# Side-chain replacements in a minibinder against a Knr4/Smi1-like protein

The target is a Knr4/Smi1-like domain-containing protein from Bacillales.

Target sequence: MKFSIMKDNTSLQFTPIKNDEVEQVEGELGIVFPKELKLFLTEIGYGSFVGEEELDENCVLSPASIRDFRFRQGFFDAYPNYDVENKIIFFIGWESVPFSIELTDGEQNAVYDNEKKIANSLEEFLLKIIEDPEYFQRD

Starting binder: SQERRNEYVRAWFARFGVEVRFESTPRETTITLEAPGLRVVVTVPATSAARRAALRRLKRLVRAR

A model of the two together, with the target as the first chain:
């Protein structure tokens, strides 16, 4: 399993997502999730690296939350929309700042803070968060 | 930008019916939370770390209501 080392982090609790639920959300959005993101959601799931509840900080969004952010509904109805083409918001960082992942067909999918690439792959991004929860939020 | 981050923070607290205001000087940042039955004012050093720590505590306070 590609992300197994992250699953072994004892202080973290994530909820795995069934493949059918991911595919349902893909259909609702009219997109195909990046391979790395779909794999992470099905193997590890969604949750927060530092919080105890959904949407605290440094959290990977569930497929339903990804949909809700994209459509600006539910919890995210008041969030500003700064999305750019060929990316989707999947992560909420410190101070509620959203991060996106590119919608490309490949083994690695880059992660962005708005228009700035901050990691070359989801794996790279998540490993840095695990090592230092404040890595991407330092000026 | 700081204003972009402020917008996201305000959106988060708005979900809980809480208004947030930011006031900054070169030395200090003041964060004010306001809602029916709630008014909290926190002043911290004007650094990213102090601001993040303050916001984390304020989010926990709001969730505990």

All structures and binding effects described here are computed, not measured.

## Trial 1: F16Y

F16Y, in the binder's first helix, leaves predicted affinity about the same. The phenylalanine rests against target F75, whereas tyrosine finds no stable partner, which suggests that this contact contributes little. The starting design remains the running best.

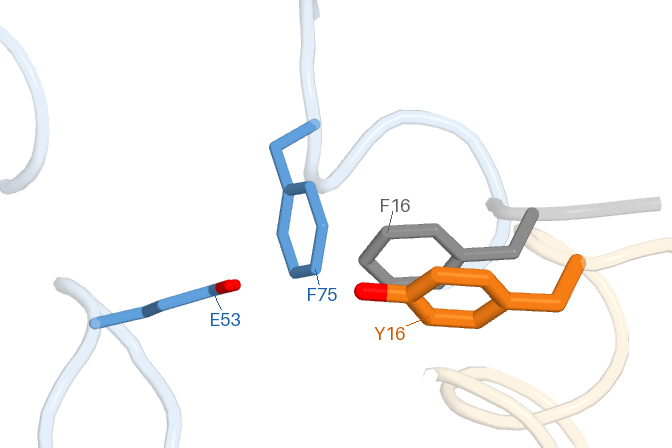
F16Y with the old side chain in gray, the new one in orange, and target E53 and F75 in blue. These views use one predicted model apiece and draw its polar contacts as dashes; some don't hold up in repeat predictions, and the text doesn't count them.

## Trial 2: R63Y

With R63Y, in the second helix, predicted affinity increases. Arginine forms salt bridges with target E53 and D56, while tyrosine lies against target E54 and L55. Binder W12 also gains contact with target L55, and binder Y8 and W12 gain hydrogen bonds to the target backbone at P80 and E54, respectively. Although this loop is acidic, a ring may fit it better than a flexible cation. R63Y is carried forward.

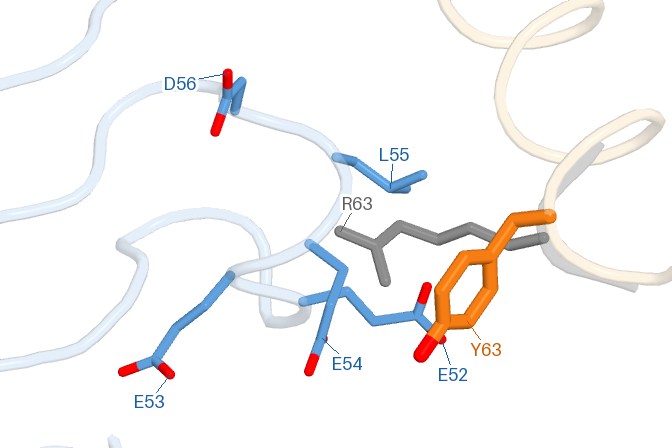
R63Y beside the target stretch from E52 to D56.

## Trial 3: K59H

The second-helix replacement K59H is computed to be unfavorable. Lysine hydrogen-bonds to target S96 and the backbone of target L55, whereas histidine bonds to target E57. The contacts that binder Y8 and W12 gained with R63Y disappear too. Lysine's reach probably helps seat the binder, and K59 stays.

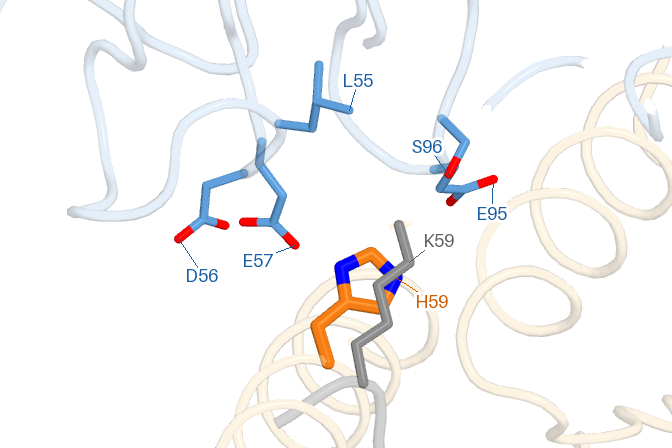
K59H with target L55, D56, E57, E95 and S96.

## Trial 4: R15G

Predicted affinity increases greatly with R15G, in the first helix. Arginine leans on target F75, which glycine only grazes. Elsewhere, binder W12 meets target S96, and binder K59 and R60 form salt bridges with target E57 and D56, although binder R4 and Y8 lose some interactions. Removing bulk may let the helices settle differently against the target. R15G joins the running best.

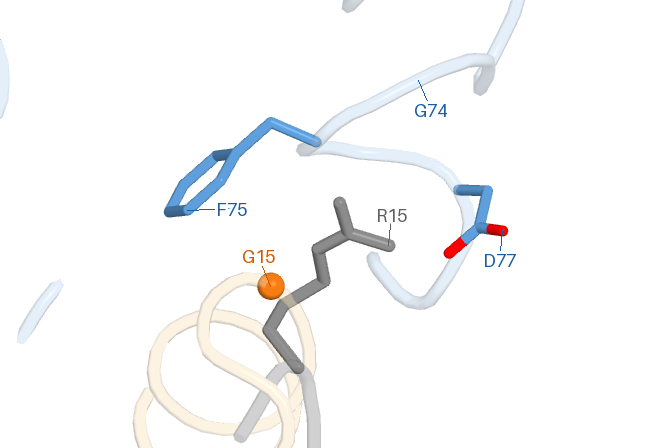
R15G near target G74, F75 and D77.

## Trial 5: Y8I+G15I

Together, the first-helix replacements Y8I+G15I are computed to be strongly unfavorable, and neither is kept. Binder Y8 normally sits among target Y79, P80, Y82, S96, V97 and P98, but the variant has no reliably modelled binding mode. Isoleucine might underfill the ring's site, crowd target F75 from position 15, or both.

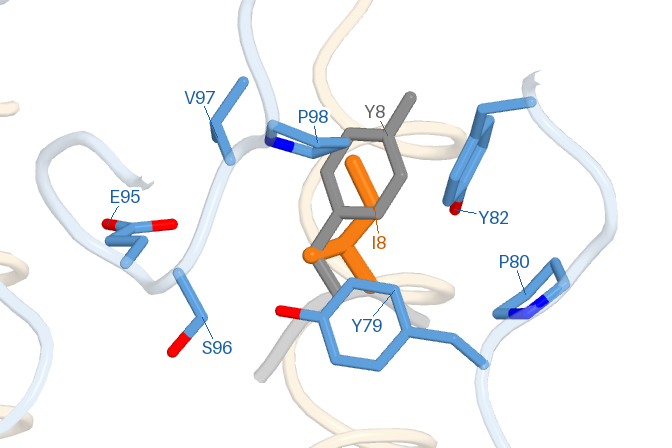
Y8I among target Y79, P80, Y82 and E95 through P98.

## Trial 6: E7I

Predicted affinity decreases with E7I, in the first helix. A hydrogen bond to target Y82 gives way to nonpolar contact with target P80, and binder R4 and W12 lose touch with target Y82 and Y79. New salt bridges from binder R4 and R5 apparently do not compensate, so E7 is retained.

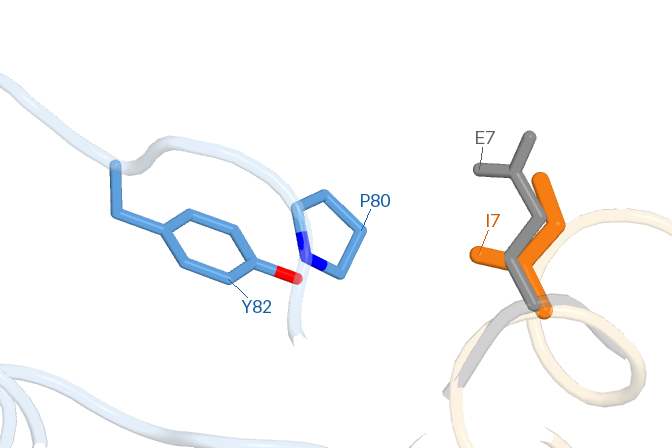
E7I next to target P80 and Y82.

## Trial 7: R56N

R56N, in the second helix, brings a large decrease in predicted affinity. Arginine lies along target E57 and W94, while asparagine scarcely reaches E57. Binder R52 and Y63 also lose hydrogen bonds to the target backbone. The small amide seems too short to cover this surface, and the running best is unchanged.

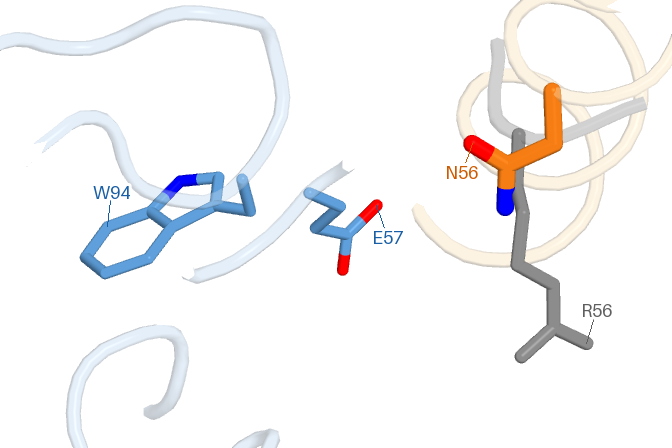
R56N with target E57 and W94.

## Trial 8: F16T+R56W

F16T+R56W, one replacement in each helix, is computed to be favorable. Threonine maintains the contact with target F75. Tryptophan covers target E57 and W94, as arginine does, and extends to V50, while binder R51 now rests against target E95. The broad indole is a plausible source of the gain, but neither replacement is tested alone. Both are carried forward.

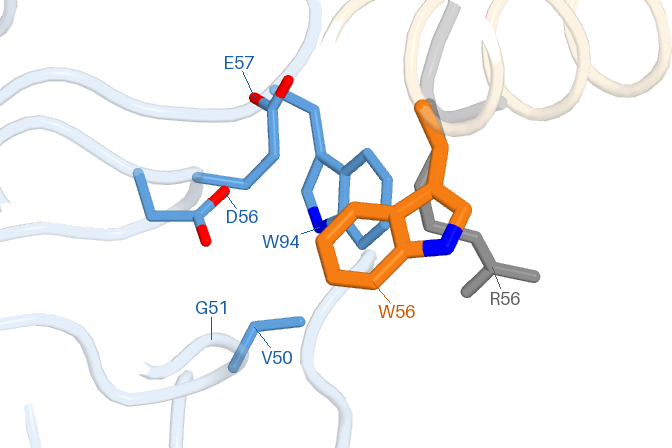
R56W with target V50, G51, D56, E57 and W94.

## Trial 9: Y8R

Predicted affinity decreases sharply with Y8R, and the tyrosine stays. Its ring is surrounded by target residues including Y79, P80, V97 and P98, whereas the arginine variant cannot be placed with confidence. A flexible, charged side chain is probably a poor substitute in this largely aromatic and nonpolar site.

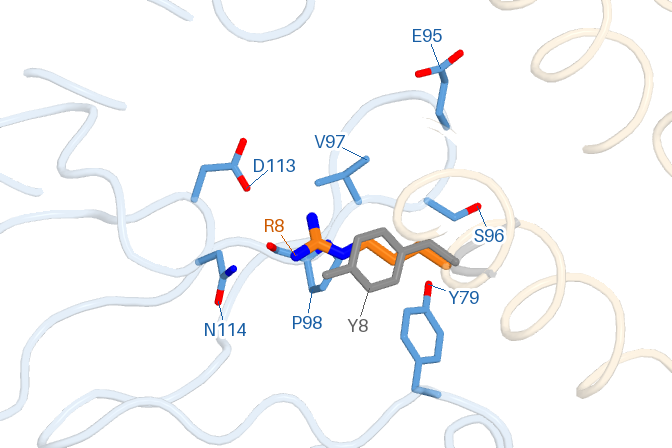
Y8R laid onto the earlier design's pose, near target Y79, V97, P98, D113 and N114.

## Trial 10: R51A

R51A, in the second helix, is computed to be highly unfavorable and is set aside. Arginine both lies against target E95 and forms a salt bridge with it. The variant's placement is uncertain, but alanine lacks the length and charge for that pairing, which may explain the loss.

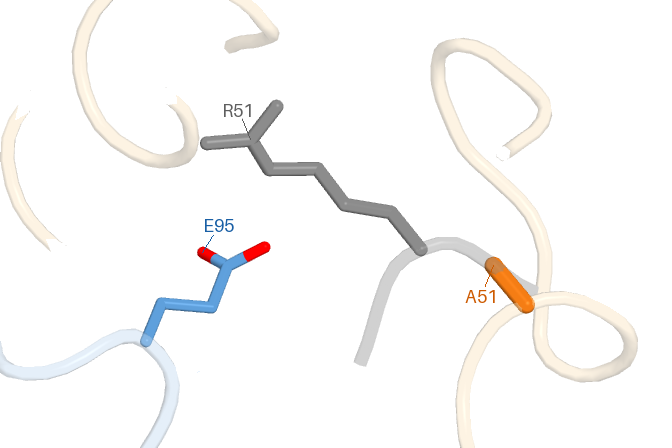
R51A overlaid on the earlier design's pose, with target E95.

## Trial 11: R4M+Y63F

Combining R4M+Y63F decreases predicted affinity steeply. In the running best, first-helix R4 touches target Y82, and binder Y63 hydrogen-bonds to the target backbone at E54 and D56. Phenylalanine lacks tyrosine's hydroxyl, and methionine removes a charge. With no dependable model of the complex and no separate tests, either could be responsible. Both are dropped.

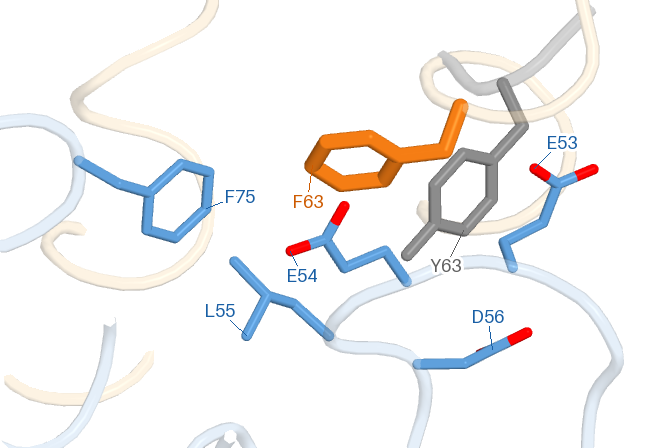
Y63F superimposed on the earlier design's pose, with target E53 through D56 and F75.

## Trial 12: G15D

G15D is computed to be very unfavorable. Glycine only brushes target F75, and the aspartate variant yields no trustworthy arrangement. Repulsion from target D77 is possible, but arginine also fares much worse than glycine here, so limited room is the simpler inference. G15 remains.

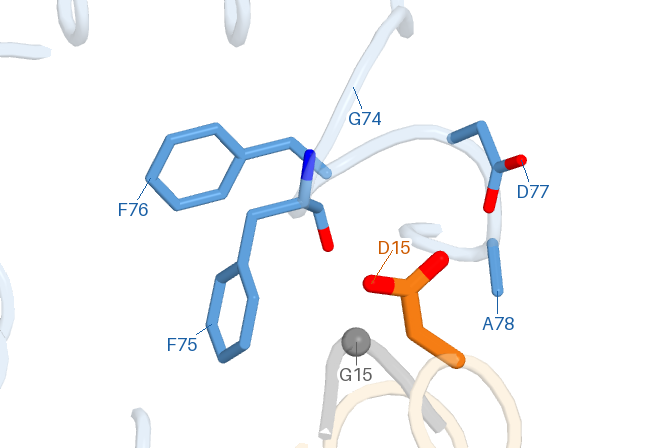
G15D beside target G74 through A78.

## Trial 13: R51Y

A large decrease in predicted affinity follows R51Y, so arginine is kept. Tyrosine offers bulk but cannot reproduce the salt bridge with target E95, and its own contacts are unresolved. Taken with R51A, this suggests that the position needs positive charge and that size alone is insufficient.

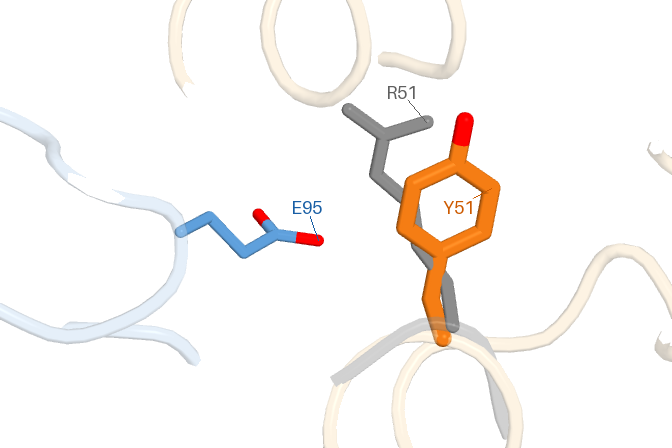
R51Y laid onto the earlier design's pose, beside target E95.

## Trial 14: R5K

Predicted affinity is essentially unchanged by R5K, in the first helix. Lysine preserves the salt bridge with target E95 but gives up arginine's contact with target V97, which therefore appears dispensable. The running best keeps R5.

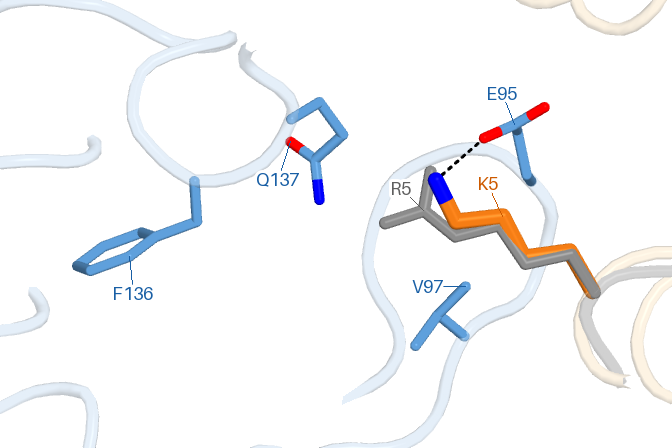
R5K with target E95, V97, F136 and Q137.

## Trial 15: L55A

L55A, in the binder's second helix, decreases predicted affinity greatly and is not adopted. The leucine sits against target E95, and the alanine variant has no convincing bound position. Glutamate has a nonpolar stretch below its charged tip, which leucine may cover and alanine may be too small to reach.

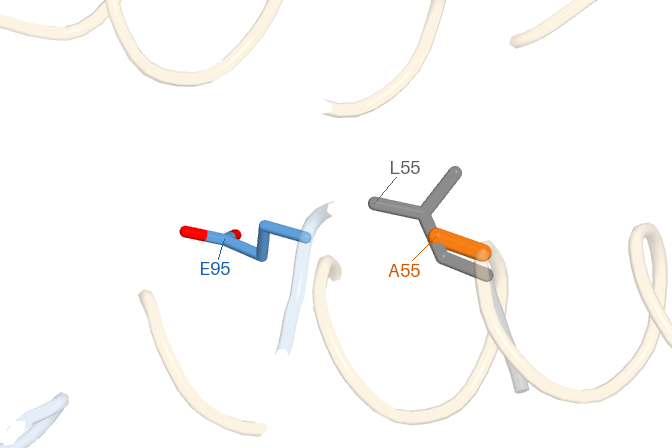
Binder L55A overlaid on the earlier design's pose, with target E95.

## Trial 16: R51E+L55R

The pair R51E+L55R is computed to be strongly unfavorable and is discarded. Both original binder residues contact target E95, and the variant cannot be positioned reliably. Glutamate at 51 would be expected to repel E95, and arginine at 55 may disturb the packing, but their effects cannot be separated.

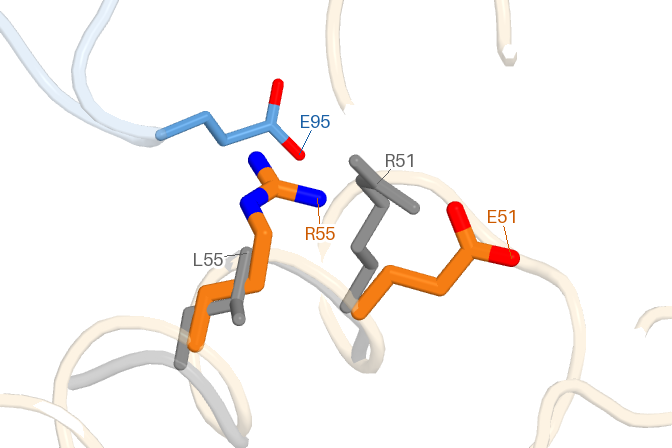
R51E+L55R placed on the earlier design's pose, with target E95.

## The final design and what the target wants

The best design overall carries R15G+F16T+R56W+R63Y. Its predicted affinity is far higher than that of the start, and its interface is modelled with confidence.

Final binder: SQERRNEYVRAWFAGTGVEVRFESTPRETTITLEAPGLRVVVTVPATSAARRAALWRLKRLVYAR

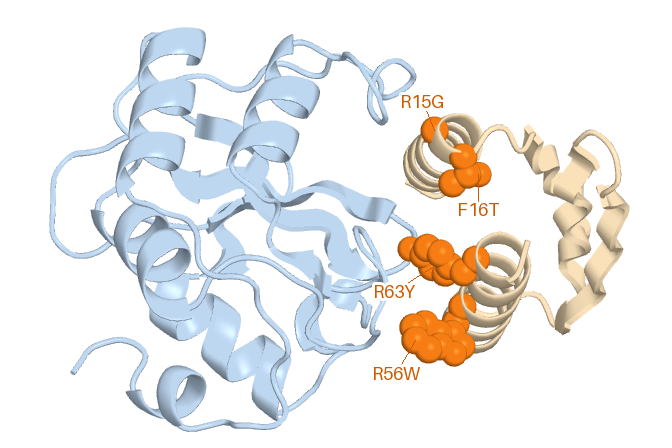
The final complex, with the target in pale blue, the binder in pale orange and side chains that differ from the start as orange spheres.

On the binder's first helix, the predictions favor tyrosine at 8, amid target Y79, P80, Y82, V97 and P98, and glutamate at 7, bonded to target Y82. Beside target F75 they favor glycine at 15, while position 16 appears tolerant. Binder W12 also contacts target F75, Y79 and S96, though it is never varied.

Around target E95, the predictions favor arginine at binder position 51 and leucine at 55, with either arginine or lysine at 5. Further along the second helix, they favor a large side chain at 56 over target W94, with tryptophan doing best in the company of T16. Lysine is preferred at 59, reaching target E57 and S96, and tyrosine at 63, against the target loop from E53 to D56.

The predictions argue against arginine at binder position 8, added bulk at 15, short side chains at 55 or 56, and loss of the positive charge at 51. Nearby acidic residues do not always call for arginine: it is favored facing target E95, yet tyrosine outperforms it at the acidic loop.